# Designing a minibinder against a Chloroflexota cupin

The target was a cupin from Chloroflexota: MAVKQDVVTITRWTGGQHPSISAINRLMNKEGLTPYLWSHSPNTRQAVRSHGYHKVLYVAEGSVEVILPDSNQRVVLRRGDRLDVPAGVRHGLHVGSGGAKCIEAALRPIR

The starting minibinder was: QEELEEVNTSELSKEQKKALLRRFDSPRNAAVIREAIRLIETGDKAAIERFQEEIDDIPLEPRFAIALDHILSALQ

Folding the sequences together gives this model.
């Protein structure tokens, strides 16, 4: 269910019930990540940026639209979906009309 | 208070944004925090964008880097 790594990787939630914030935190902790939970008001927009680190983001509540200008893509992420943004990849985020909560951390560099 | 701290960047005042950044204060982060605080006060969007590009090359601790990105992005 993942999109190609040369832009971003999107991993859709496929379970019967959407994961809780605690479940997502546990998954990320098992990968060695120490995330924060970020809450966003409806329709908040984050400008297109890149970072020097690999970002891991889960949508815990609500939705966000990921803007990928370099590949001319826009993708909606909903509760349970994971986004991996490699270092250097430009992306923007538009928070859905119901707001969003995202759990974010940097991916451990080596397995 | 639990394992996973929640931050609502859309509802933070300027003072709350500065306070969040100061939670990461250290000798290593001091210069970056000082500049970020200055940018919060000015709101100069072009300067914020340039600063974000500059810090992409700085090896910041990941939790600070993510927090900084959220705070600066909220100013735009």
């Amino acid at each position: 269910m993942a999109v190609k790594q040369d832009v971003v990787t999107i991993t859709r939630w496929t379970g019967g019930q959407h994961p809780s914030i605690s479940a997502i935190n546990r998954l990320m902790n098992k990968e060695g990540l120490t995330p924060y939970l970020w809450s966003h008001s409806p329709n908040t927009r984050q400008a297109v940026r890149s970072h020097g680190y690999h970002k891991v983001l889960y949508v815990a509540e609500g939705s966000v639209e990921v803007i990928l200008p370099d590949s001319n893509q826009r993708v909606v992420l909903r509760r349970g979906d994971r986004l991996d943004v490699p270092a250097g990849v430009r992306h923007g985020l538009h928070v859905g009309s119901g707001g969003a909560k995202c759990i974010e951390a940097a991916l451990r560099p080596i397995r | 208070q639990e394992e996973l701290e929640e931050v609502n960047t859309s509802e933070l005042s300027k003072e709350q944004k500065k306070a969040l950044l100061r939670r990461f204060d250290s000798p290593r982060n001091a210069a970056v925090i000082r500049e970020a605080i200055r940018l919060i006060e000015t709101g100069d969007k072009a300067a914020i964008e340039r600063f974000q590009e500059e810090i992409d090359d700085i090896p910041l601790e990941p939790r600070f880097a993510i927090a900084l990105d959220h705070i600066l992005s909220a100013l735009q």

None of these binders was made or assayed, so all structures and effects on binding are predictions.

## The binder's N-terminal loop and helices against the target's strands

The first design, F24I+H70D, was expected to be a much weaker binder than its parent, the starting sequence. In the parent, binder Phe24 rested against target Tyr36, while binder His70 lay against target Trp38 and hydrogen-bonded to Glu104. The mutant could not be placed reliably on the target. An aspartate near Glu104 may have been repelled, but the effects of the two mutations could not be separated.

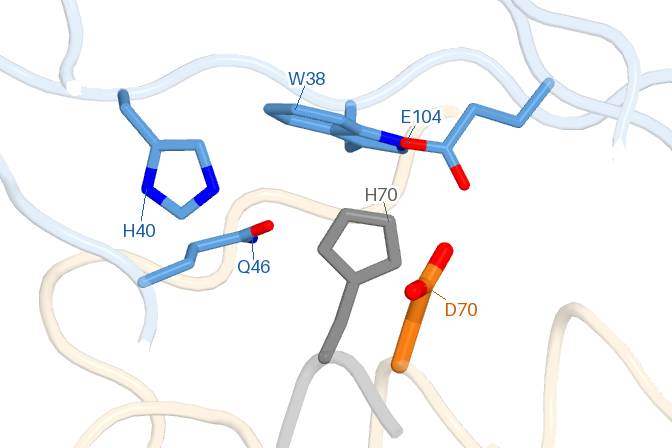
H70D with target Trp38, His40, Gln46 and Glu104, showing the old side chain in gray, the new one in orange and the target's residues in blue. Throughout, dashed lines are the polar contacts of just the one model drawn; only those that persist from model to model count as bonds in the text.

L4S+Q52A was predicted to weaken binding. Leu4, in the binder's N-terminal loop, had occupied a largely nonpolar target patch that included Pro35, Leu37 and Ile103, and Gln52 in helix 3 had touched target Arg49. The new binding geometry was uncertain, though a small polar serine would plausibly cover that patch poorly.

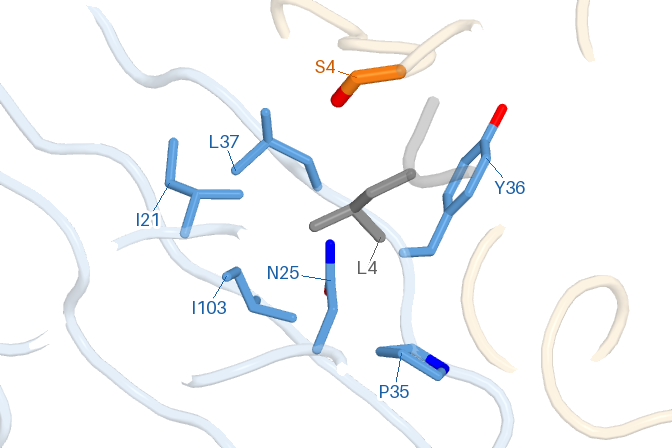
L4S with target Asn25, Pro35, Leu37 and Ile103.

I66R+H70Y underperformed badly in silico. In the parent's helix 4, Ile66 sat among target Trp38, Tyr53 and Ala105, one turn from His70. No dependable model of the new complex emerged. A charge in this hydrophobic site, a larger ring at position 70, or both may have spoiled the fit.

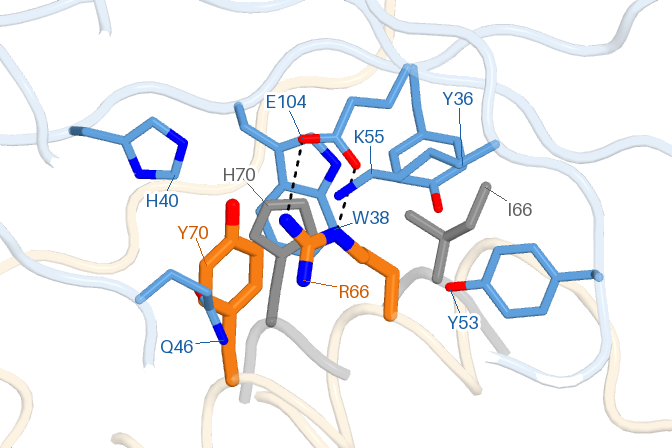
I66R+H70Y with target Trp38, His40, Tyr53 and Glu104.

N8L was predicted to be neutral and was not kept. This binder loop position exchanged contact with target Ser39 for contact with Trp38, while binder Leu4 lost touch with target Tyr36. The added hydrophobic surface apparently brought no net benefit.

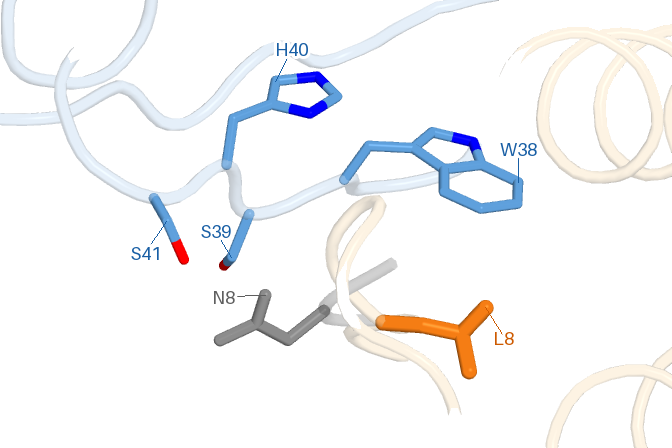
N8L with target Trp38, Ser39, His40 and Ser41.

R63V was predicted to be deleterious. Arg63, in binder helix 4, had lain against target Thr34 and Tyr36 and hydrogen-bonded to the Thr34 backbone. Valine retained only the Tyr36 contact, suggesting that arginine's reach and ability to donate hydrogen bonds mattered.

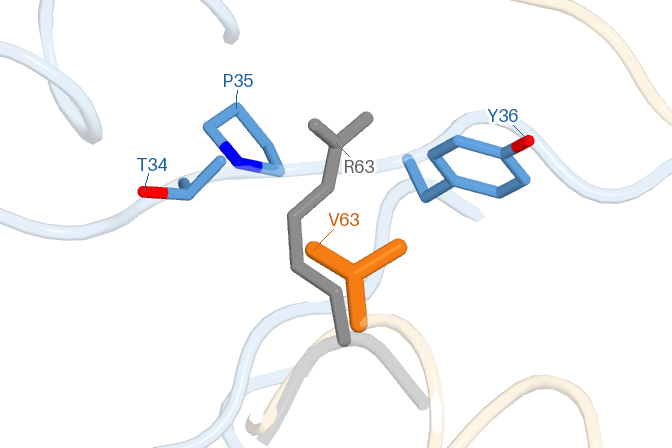
R63V with target Thr34, Pro35 and Tyr36.

N8Y+R63A was expected to give a weaker binder. Binder Tyr8 touched target Ser39 as asparagine had, while Ala63 kept target Tyr36 but lost Thr34. Binder Glu5 also lost contact with Tyr36. The resemblance to R63V pointed toward position 63, although a cost from Tyr8 could not be excluded.

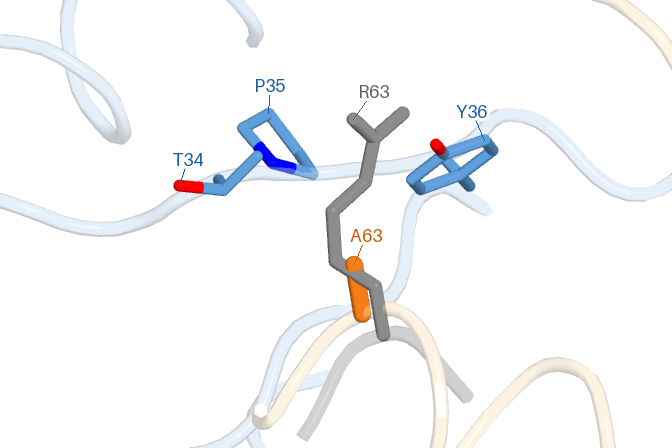
R63A with target Thr34, Pro35 and Tyr36.

## The target's Arg49 loop and Leu37–Ser39 strand

S73D+A74L was predicted to strengthen binding, and this design became the parent. In binder helix 4, Ser73 had only grazed target Gln46 and Arg49, whereas Asp73 formed a salt bridge with Arg49. Neither alanine nor leucine at position 74 touched the target consistently. Elsewhere, binder Thr9 gained contact with target His40, and binder Asp69 a hydrogen bond to target Tyr53. Charge pairing was a plausible explanation, but neither mutation was tried alone.

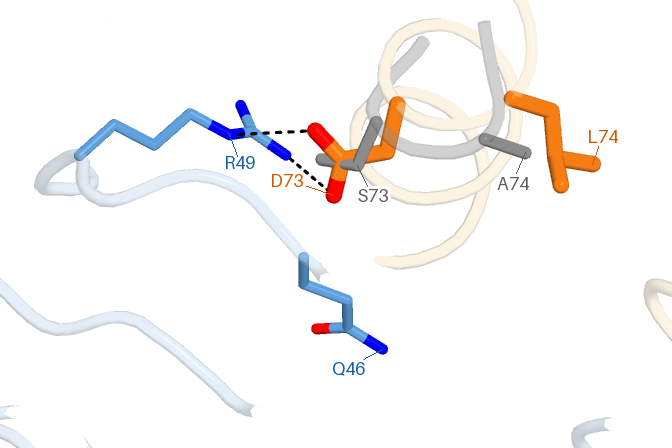
S73D+A74L with target Gln46 and Arg49.

E6L underperformed the new parent in silico. Binder Glu6 had touched target Leu37, hydrogen-bonded to Ser39 and formed a salt bridge with Lys101. Leucine lay against Leu37 and Ser39 but could make neither polar interaction, which probably accounted for the loss.

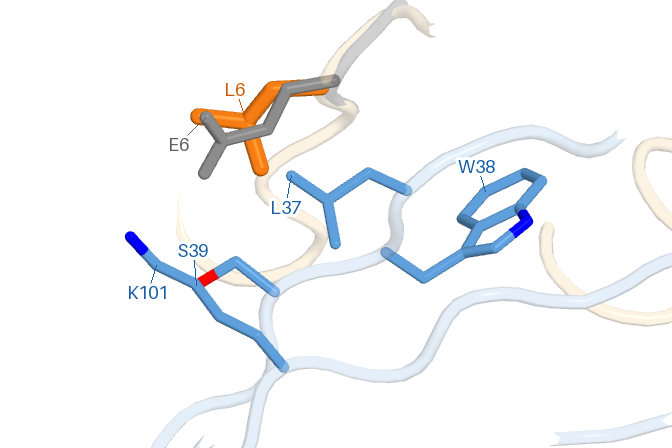
E6L with target Leu37, Ser39 and Lys101.

E5K left predicted binding about the same, and the parent was retained. Like glutamate, lysine at this binder position touched target Tyr36 and made a main-chain hydrogen bond with Leu37; binder Val7 also gained contact with Tyr36. Backbone pairing does not require a particular side-chain charge, which may explain the tolerance.

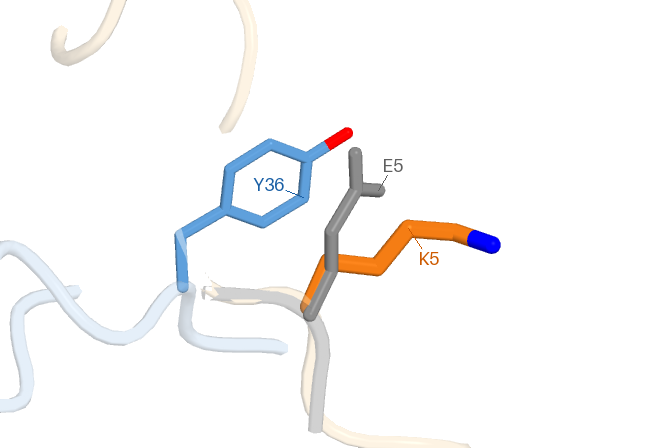
E5K with target Tyr36.

D69Y+H70Y was predicted to be strongly deleterious. Binder Tyr69 stayed against target His51 and Tyr53 but gave up aspartate's hydrogen bonds to them and its salt bridge with Arg49. Binder Tyr70 preserved a hydrogen bond to target Glu104 and extended to His40 and Gln46. The broader aromatic contact apparently could not offset the lost polar interactions or possible crowding.

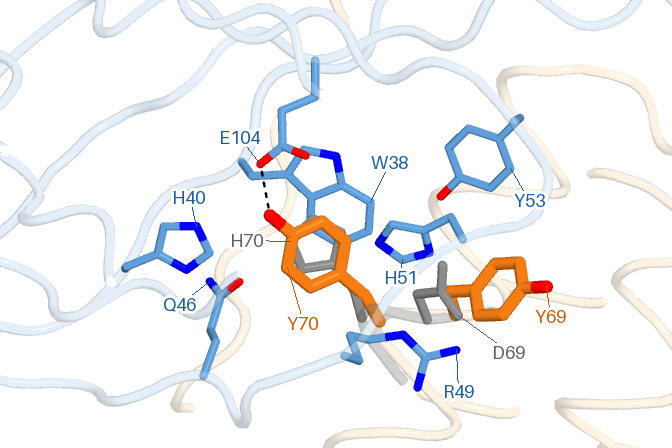
D69Y+H70Y with target Trp38, Arg49, His51, Tyr53 and Glu104.

With L4N+T9L, binding was predicted to weaken sharply. Binder Asn4 merely brushed the patch that leucine had covered. Binder Leu9 kept its backbone pairing with target Ser39 and its contact with Trp38, but lost threonine's hydrogen bonds to His40 and the Ser39 backbone. Hydrogen bonds from binder Glu5 to target Leu37 and from binder Arg63 to target Thr34 also disappeared, suggesting that the pair loosened a wider area.

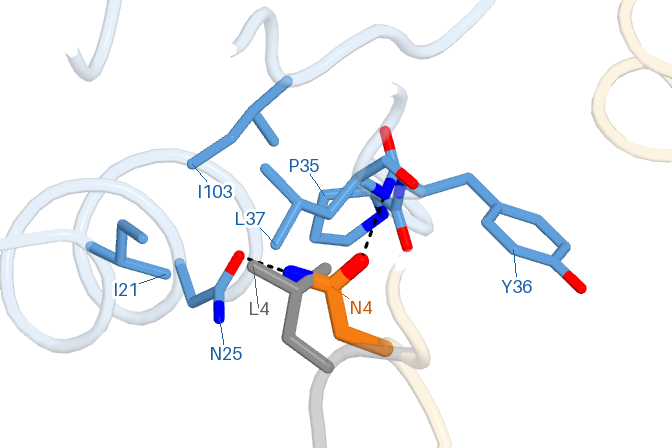
L4N with target Asn25, Pro35, Leu37 and Ile103.

## The target's Ser50–Tyr53 loop and the neighbouring aromatic face

D56N+E61D outperformed the parent in silico and was carried forward. Asp56, in binder helix 3, had scarcely reached the target loop, but Asn56 settled against His51 and hydrogen-bonded to the backbone of Ser50 and Gly52. Unlike a carboxylate, an amide can donate hydrogen bonds as well as accept them, which may have suited this exposed backbone. Binder position 61 went from a marginal contact with target Arg108 to no consistent contact, and its share of the gain was unknown.

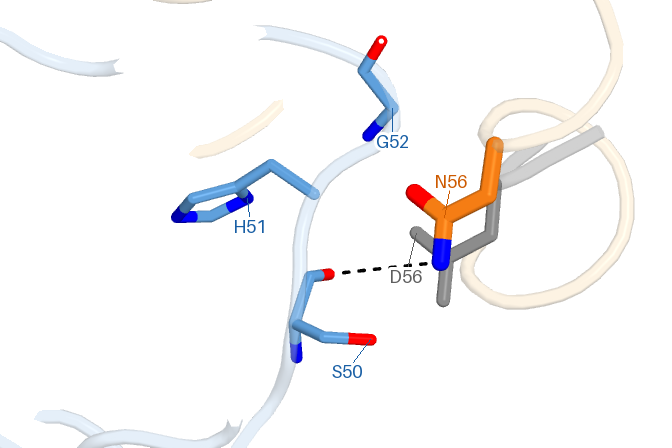
D56N with target Ser50, His51 and Gly52.

D69G+D73N was expected to be a weaker binder. Both binder aspartates had formed salt bridges with target Arg49, and Asp73 had also hydrogen-bonded to the backbone of target Ala47. Their replacements made only glancing contacts, consistent with a preference for negative charge beside Arg49. Glycine may also have destabilized the helix.

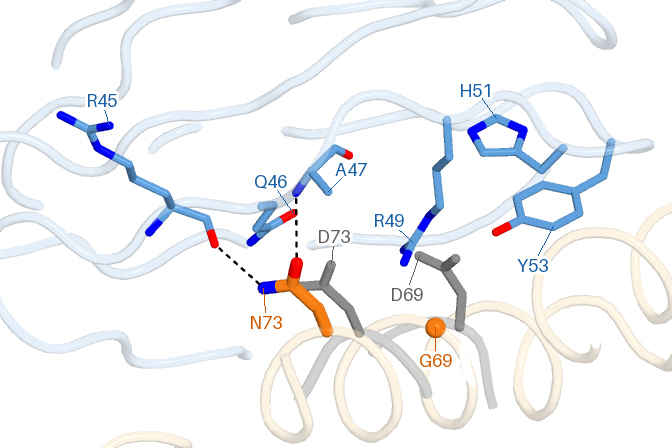
D69G+D73N with target Gln46, Ala47, Arg49 and His51.

A large loss of binding was predicted for E6L+I66R. Binder Leu6 again lacked the polar links to target Ser39 and Lys101. Binder Arg66 gained a salt bridge with target Glu104 and a hydrogen bond to Tyr53, but lost isoleucine's contacts with Trp38 and Ala105 and approached the positively charged target Lys55. E6L alone had cost less in an earlier parent, so arginine probably added to the penalty despite its new bonds.

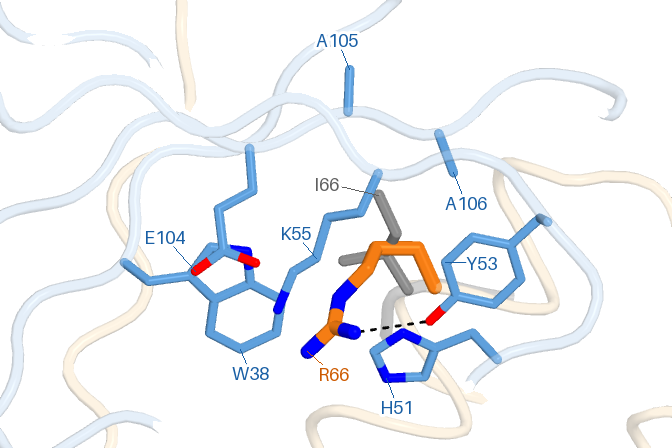
I66R with target Trp38, Tyr53, Lys55 and Glu104.

D69L fell far short of the parent in silico. Binder Leu69 touched target Arg49, His51 and Tyr53, but the salt bridge was gone, and binder Asn56 no longer rested against His51. This single mutation supported the value of aspartate at position 69. Since the design containing Gly69 had suffered less, nonpolar bulk beside this loop may have imposed a cost beyond the missing charge.

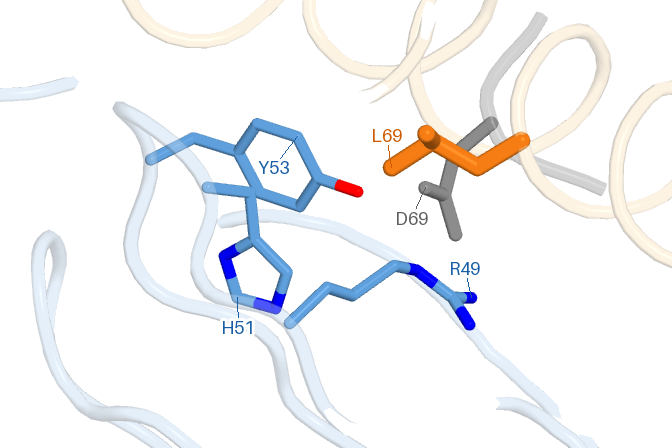
D69L with target Arg49, His51 and Tyr53.

F24L+I66F was predicted to weaken binding greatly. Leu24, in binder helix 1, hardly reached target Tyr36, on which phenylalanine had rested. Binder Phe66 kept isoleucine's partners and added target Tyr36 and Lys55, yet binder Glu5, Asn8 and Leu20 lost contacts along the target strand. The larger ring may have displaced the binder, though shrinking residue 24 could also have been responsible.

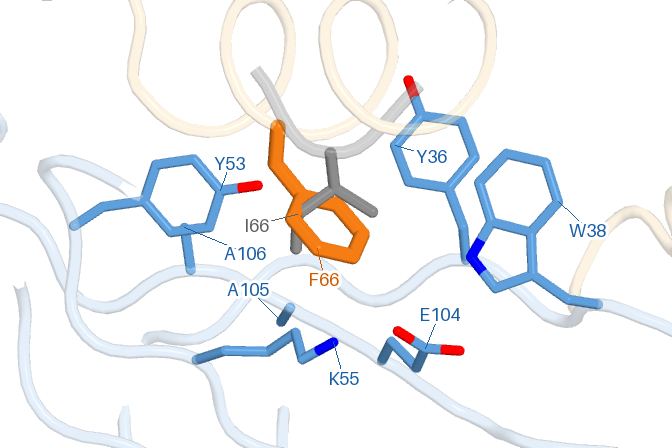
I66F with target Tyr36, Trp38, Tyr53 and Lys55.

T9F was expected to be a much stronger binder, and the mutation was kept. Binder Phe9 preserved the backbone pairing with target Ser39 and the contacts with Trp38 and His40, and also reached Tyr36. Threonine's side-chain hydrogen bonds were lost, but binder Ser10 now bonded to target His40. Binder Leu4 and Glu5 lost contact with target Tyr36, and Glu5 no longer paired with Leu37. A ring spanning these aromatic target residues probably outweighed the losses. Leucine at position 9 had not spanned them, although it was tried only alongside L4N.

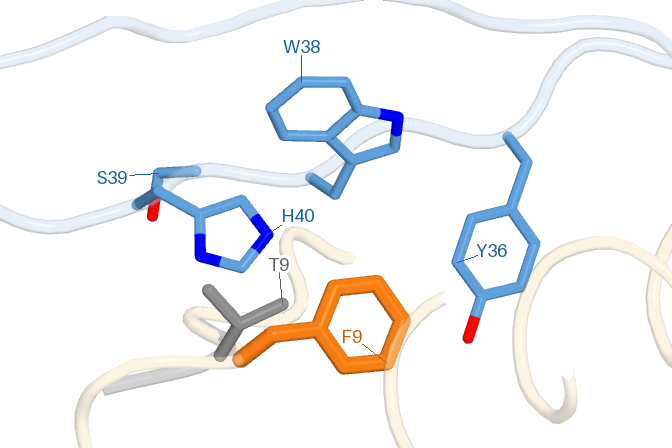
T9F with target Tyr36, Trp38, Ser39 and His40.

## The interface as a whole

The best design carried T9F+D56N+E61D+S73D+A74L and was predicted, with a confidently modelled interface, to bind far better than the start. Its sequence was: QEELEEVNFSELSKEQKKALLRRFDSPRNAAVIREAIRLIETGDKAAIERFQEEINDIPLDPRFAIALDHILDLLQ

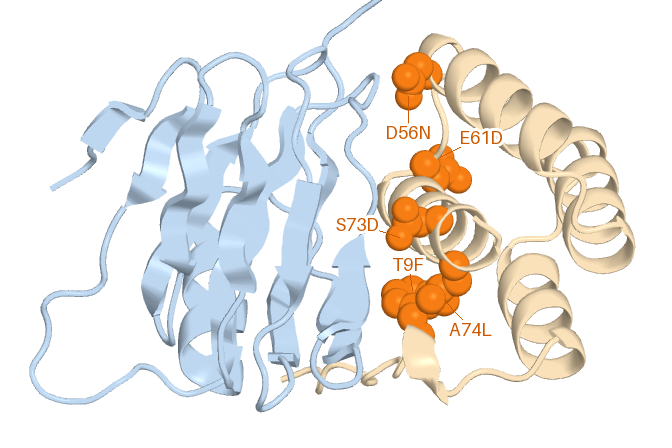
The final complex, with the target in pale blue, the binder in pale orange and the side chains that differ from the start as orange spheres.

The predictions favored a binder loop that paired its backbone with target Leu37 and Ser39. Along this loop they favored hydrophobic Leu4 near target Pro35 and Ile103, acidic Glu6 beside target Lys101, and especially aromatic Phe9 across target Tyr36, Trp38 and His40. Binder positions 5 and 8 tolerated the single mutations tried.

In the binder's helices, the favored residues were Asn56 for the backbone of target Ser50 and Gly52, long polar Arg63 for the backbone around target Thr34 and Pro35, and compact nonpolar Ile66. His70 supplied a hydrogen bond to target Glu104, while Asp69 and Asp73 supplied negative charge for target Arg49. Support for binder positions 4, 56, 66, 70 and 73 came only from paired mutations and was less certain.

The predictions disfavored removing the binder's acids at 6 and 69 or shortening Arg63. Designs with a small polar residue at 4, an aliphatic replacement for Phe24, arginine or phenylalanine at 66, or a substitute for His70 also fared poorly in silico, sometimes despite making additional contacts.